# Redesigning a minibinder against a Poribacteria mRNA interferase

The surface in question is a helix near the C-terminus of an mRNA interferase from Poribacteria bacterium, together with the chain's tail and a neighbouring strand and loops. The binder is a helical protein of 63 residues.

Target: MSPKIPNPRRGEVWDINFDPTIGTEIKKTRPAVVLNINSIRHLKIRLVAPITSWNNQYSNKIWVVEIKPDAANGLSHVSGVDTMQMKGVDTTRFLNKRGRLKATDMDEINAAIVAIIDFV

Starting binder: MSLEEKILELYRESGRPQVLQLLNMFREAKRRGPGGELSPREERWFRIMYMVYRAIYERNRAQ

Every structure here, and every gain, loss or tie, is a computational estimate rather than a measurement. Each step is compared with the parent sequence, the best design up to that point. Changes always refer to binder residues.

## Step 1: W45->K

W45 sits in the binder's third helix. The starting design has no reliable docked position, so its contacts are unknown. Grafting W45->K onto the parent sequence is predicted to loosen its grip. The variant has no reliable position either, leaving the loss unexplained.

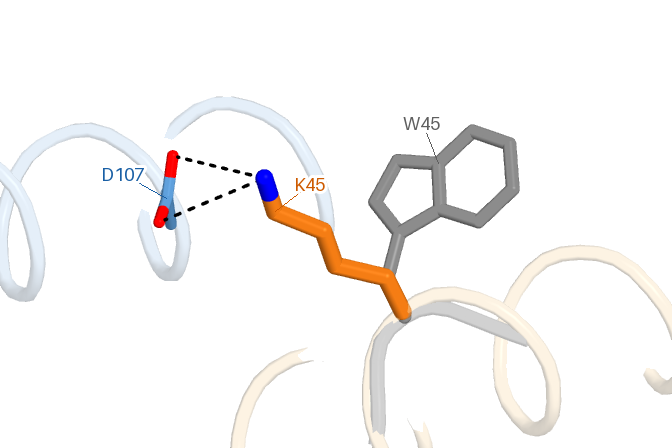
W45->K near target D107 in superimposed designs, with the old side chain gray, the new one orange and target residues blue. Throughout, dashed lines are the polar contacts of just the one model drawn; some don't hold up in repeat predictions, and the text doesn't count them.

## Step 2: M49->L

M49 lies one turn further along, also without known partners. The M49->L variant's predicted binding underperforms the parent sequence. Leucine is branched and less flexible than methionine, but the docking is too uncertain to say whether that matters.

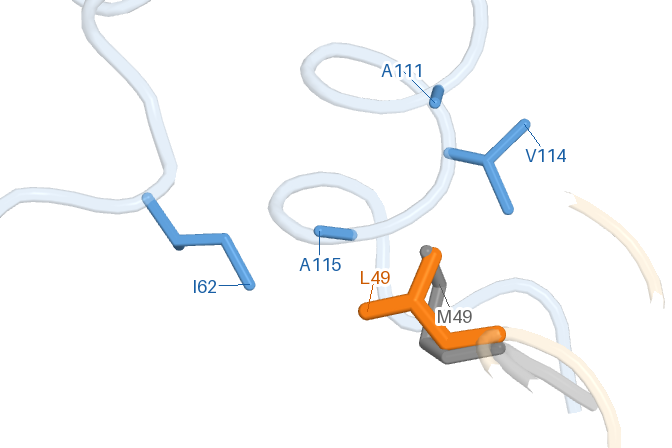
M49->L with target I62, A111, V114 and A115.

## Step 3: R41->M

This change removes a positive charge early in the same unplaced helix. The variant's modelled engagement with the target likely fades. Losing the charge may be responsible, though no dependable contacts show it.

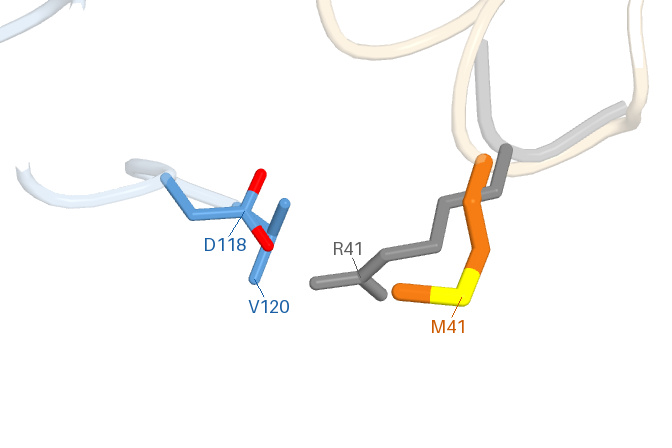
R41->M with target D118 and V120.

## Step 4: Q63->E

Q63, the binder's last residue, has no assignable contacts. In predicted binding, Q63->E leaves the binder about on par with the parent sequence. The docking remains unresolved, and the change is not kept.

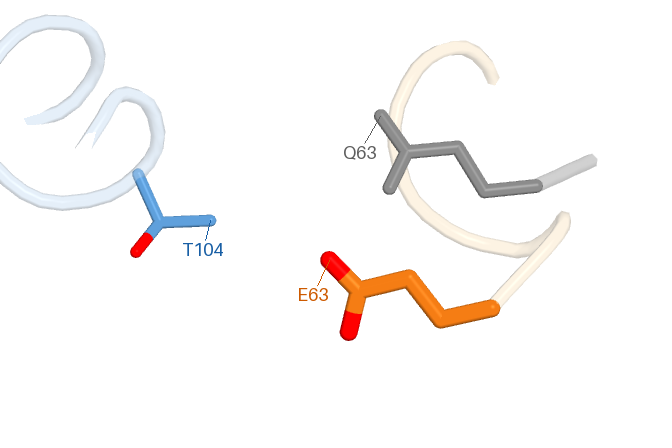
Q63->E with target T104.

## Step 5: L22->E + R41->Q + Y53->S

L22 is in the second helix, R41 and Y53 in the third, all with unknown partners. Together these changes are predicted to weaken the grip. No convincing complex emerges, and the three effects cannot be separated. The starting design remains the parent sequence.

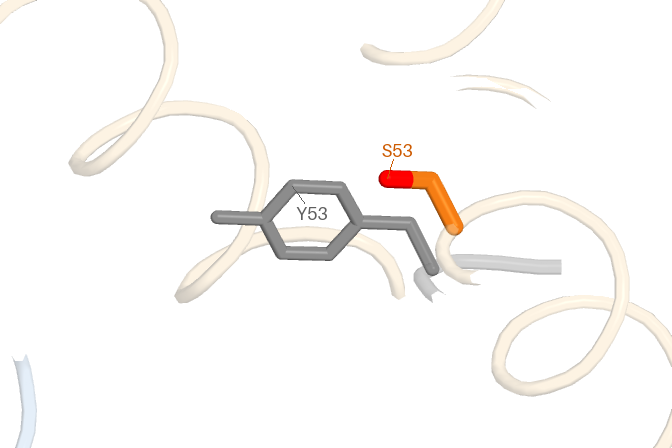
Y53->S in superimposed designs, with no target residue close enough to draw.

## Step 6: V52->M + N60->R

Both positions belong to the binder's third helix, still without established contacts. This variant's predicted binding outperforms the parent sequence, and both changes carry forward.

There is now a credible complex. M52 rests on target A111 and V114, while R60 lies against target T104 and forms salt bridges with D105 and E108. A longer hydrophobic side chain on a nonpolar patch and a positive charge beside acids both make sense, but either could be driving the gain.

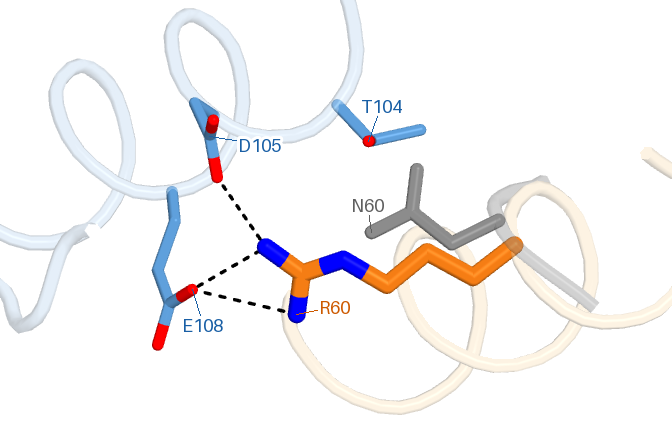
N60->R in superimposed designs, with target T104, D105 and E108.

## Step 7: R16->N + Q18->W + I56->Y

Binder R16, in a loop, pairs with target E66 and E108 and hydrogen-bonds to the E66 backbone, despite the nearby positive K68. Binder Q18 bonds to the backbone of target V64, and binder I56 leans on target D107 and E108.

Predicted engagement drops sharply, and the binder loses its defined position. Removing salt bridges and crowding the interface with aromatic rings are both plausible causes.

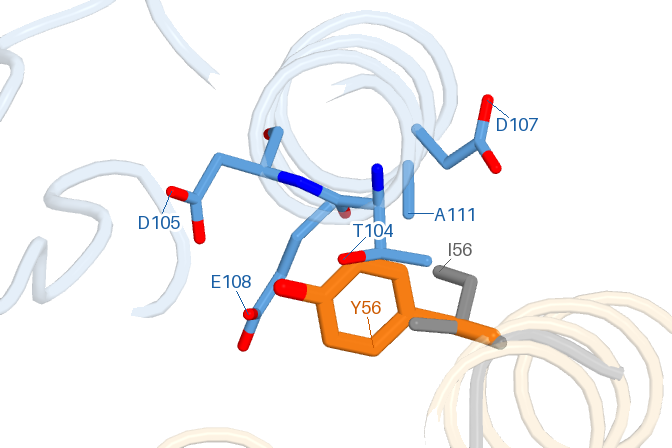
I56->Y in superimposed designs, with target T104, D105, D107, E108 and A111.

## Step 8: Q63->E

In the current parent sequence, Q63 only grazes target T104. This time Q63->E makes the binder superior in predicted binding, and it is kept.

E63 also just brushes T104, so the contacts don't explain the gain. The same change was neutral in step 4, which suggests its value depends on the rest of the binder.

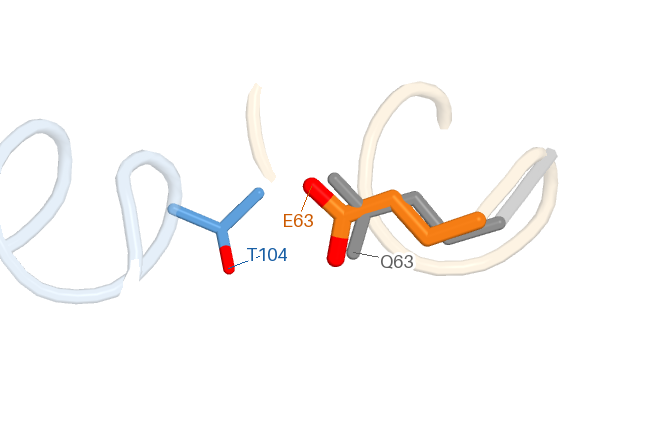
Q63->E beside target T104.

## Step 9: R41->W + R59->M

Binder R41 forms a salt bridge with target D118 and lies on V120. Binder R59 pairs with target D107 and touches T104. Grafting both changes onto the parent sequence greatly loosens its predicted grip.

The variant no longer docks reliably. Neither replacement can pair with an aspartate, which probably matters, though the blame cannot be divided.

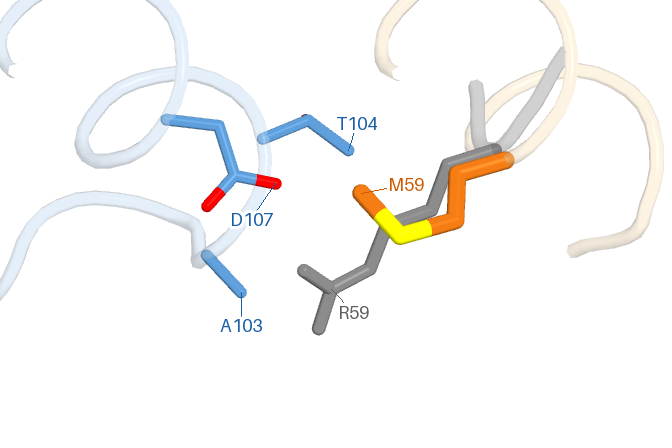
R59->M in superimposed designs, with target A103, T104 and D107.

## Step 10: R16->G

Here binder R16, partner of target E66 and E108, changes alone. The variant's predicted binding falls far below the parent sequence.

G16 makes no lasting contact, and neighbouring P17 loses its packing against target W54, S59 and E66. The arginine seems to anchor this whole stretch, although glycine's flexibility could add to the damage.

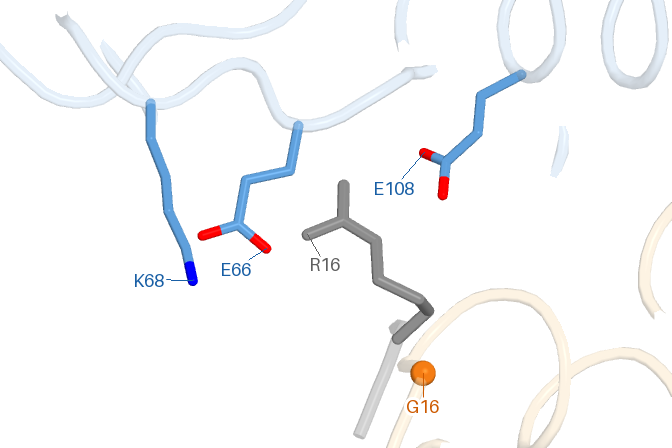
R16->G with target E66, K68 and E108.

## Step 11: R41->Y + E63->K

Binder R41 holds target D118 and V120, while E63 skims target T104 at the other end of the interface. Modelled engagement fades severely.

No dependable complex remains. Tyrosine cannot replace the salt bridge, and lysine reverses the charge at position 63, so either may contribute.

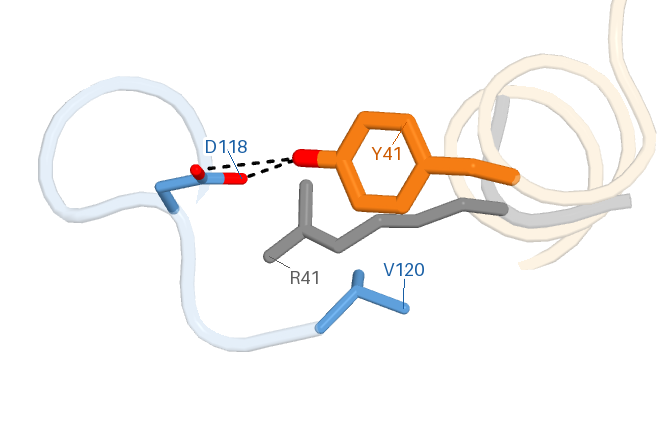
R41->Y with target D118 and V120.

## Step 12: Q18->S

In this parent sequence, Q18 at the start of the second helix hydrogen-bonds to the backbone of target I62 and presses against V65 and E108. Q18->S makes the binder far superior in predicted binding and carries forward.

S18 hydrogen-bonds to target E108. Glutamine may have been too long for this gap between strand and helix, whereas serine supplies a hydroxyl in very little space.

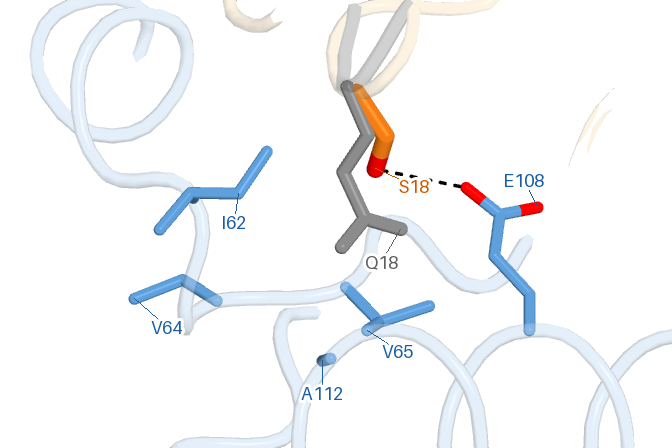
Q18->S with target I62, V64, V65, E108 and A112.

## Step 13: I48->Y

I48, in the third helix, makes only glancing contact with target V120. Grafting on I48->Y is predicted to loosen the grip.

Yet Y48 packs against target V114 and F119, and binder E63 gains a hydrogen bond to target T104. These contacts don't account for the loss: a larger footprint need not be a better one.

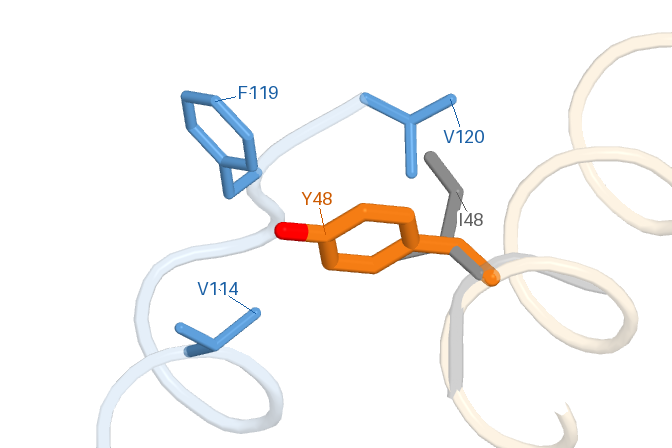
I48->Y with target V114, F119 and V120.

## Step 14: R16->N + L22->E + E63->P

Binder R16 bridges target E66 and E108, while L22 and E63 lightly touch target I62 and T104, respectively. This variant's predicted binding badly underperforms the parent sequence.

Its docking becomes uncertain. Given step 10, losing R16 is the leading suspect, without clearing the other changes.

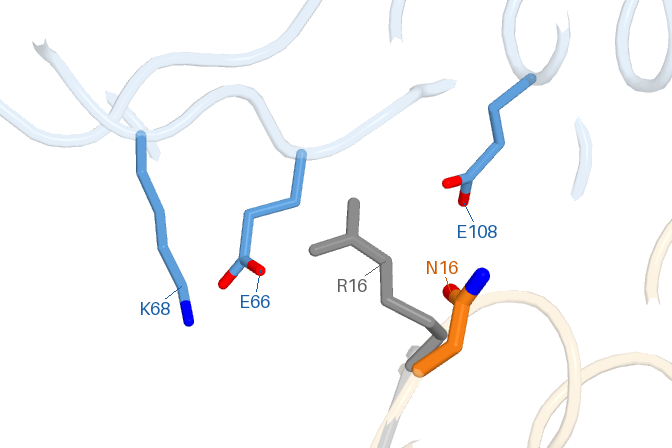
R16->N in superimposed designs, with target E66, K68 and E108.

## Step 15: Q21->A + W45->K + M49->L

Binder Q21 bonds to the backbone of target N60 and packs against N60 and I62. W45 covers target A115 and V120, and M49 sits on target A111 and A115. Predicted engagement intensifies, and all three changes are kept.

A21 retains the packing without the hydrogen bond. K45 adds a salt bridge to target D118 while still touching V120, and L49 contacts target V114 and A115. Elsewhere, binder N24 gains a hydrogen bond to target N60, and binder Y53 settles against target I62 and E108.

Less bulk may let the helices seat better. W45->K and M49->L each hurt the starting design, so either the background matters or Q21->A outweighs them.

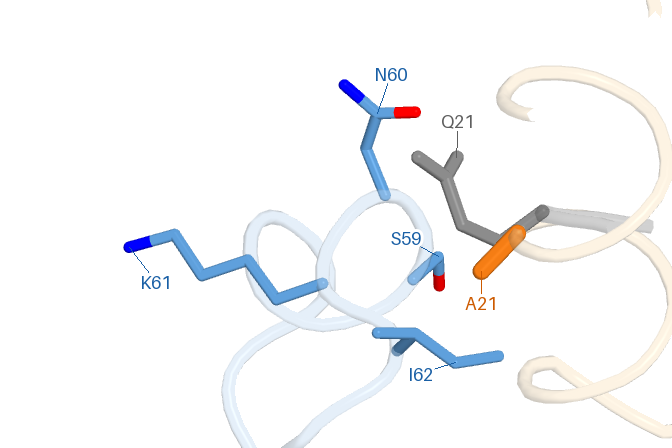
Q21->A with target S59, N60, K61 and I62.

## Step 16: A21->Y + R41->E

Binder A21 nestles against target N60 and I62, and R41 pairs with target D118 beside V120. These changes make the binder far inferior in predicted binding.

Y21 bonds to the backbone of target S59 and touches I62, but E41 finds no stable partner. The binder shifts, with R16 leaving target E66 for D107. Tyrosine may wedge the surfaces apart, and glutamate may be repelled by D118.

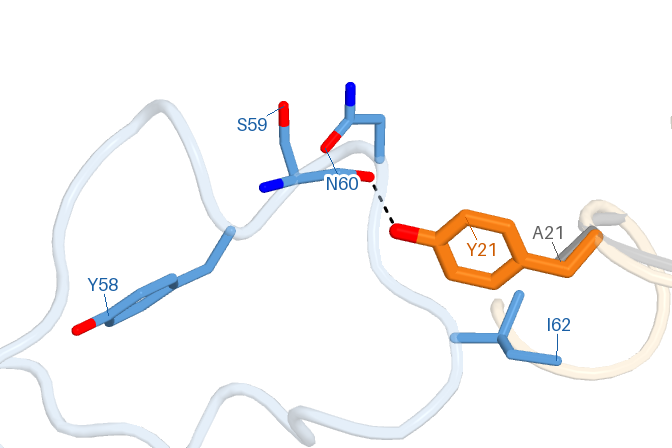
A21->Y in superimposed designs, with target Y58, S59, N60 and I62.

## The resulting design

The best design comes from step 15 and carries Q18->S + Q21->A + W45->K + M49->L + V52->M + N60->R + Q63->E. It has a confidently modelled interface and is predicted to bind far better than the start.

Final binder: MSLEEKILELYRESGRPSVLALLNMFREAKRRGPGGELSPREERKFRILYMMYRAIYERRRAE

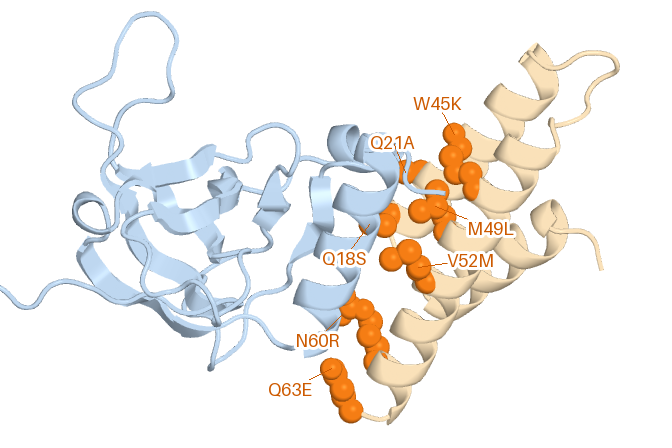
The final complex, with the target pale blue, the binder pale orange and side chains that differ from the start as orange spheres.

## What this target wants

The predictions favor positive charges facing the target's acids: binder R16 at E66 and E108, R41 and K45 at D118, R59 at D107, and R60 at D105 and E108. R16 has the clearest individual support, and every variant lacking R41 does worse. At the end of the chain they favor E63, which pairs with target K102 in the final model.

Between these charges, the favored design places hydrophobic L49, M52 and Y53 over target I62, A111, V114 and A115, with I48 on target V120 and I56 against D107 and E108. Near the target's strand and loop, it uses compact residues: P17, a hydrogen-bonding serine at 18 and, less certainly, alanine at 21.

The predictions argue against removing the interface arginines or placing tyrosine at 48. Aromatic rings at 18, 21 and 56 also look risky, although they appear only alongside the loss of an arginine.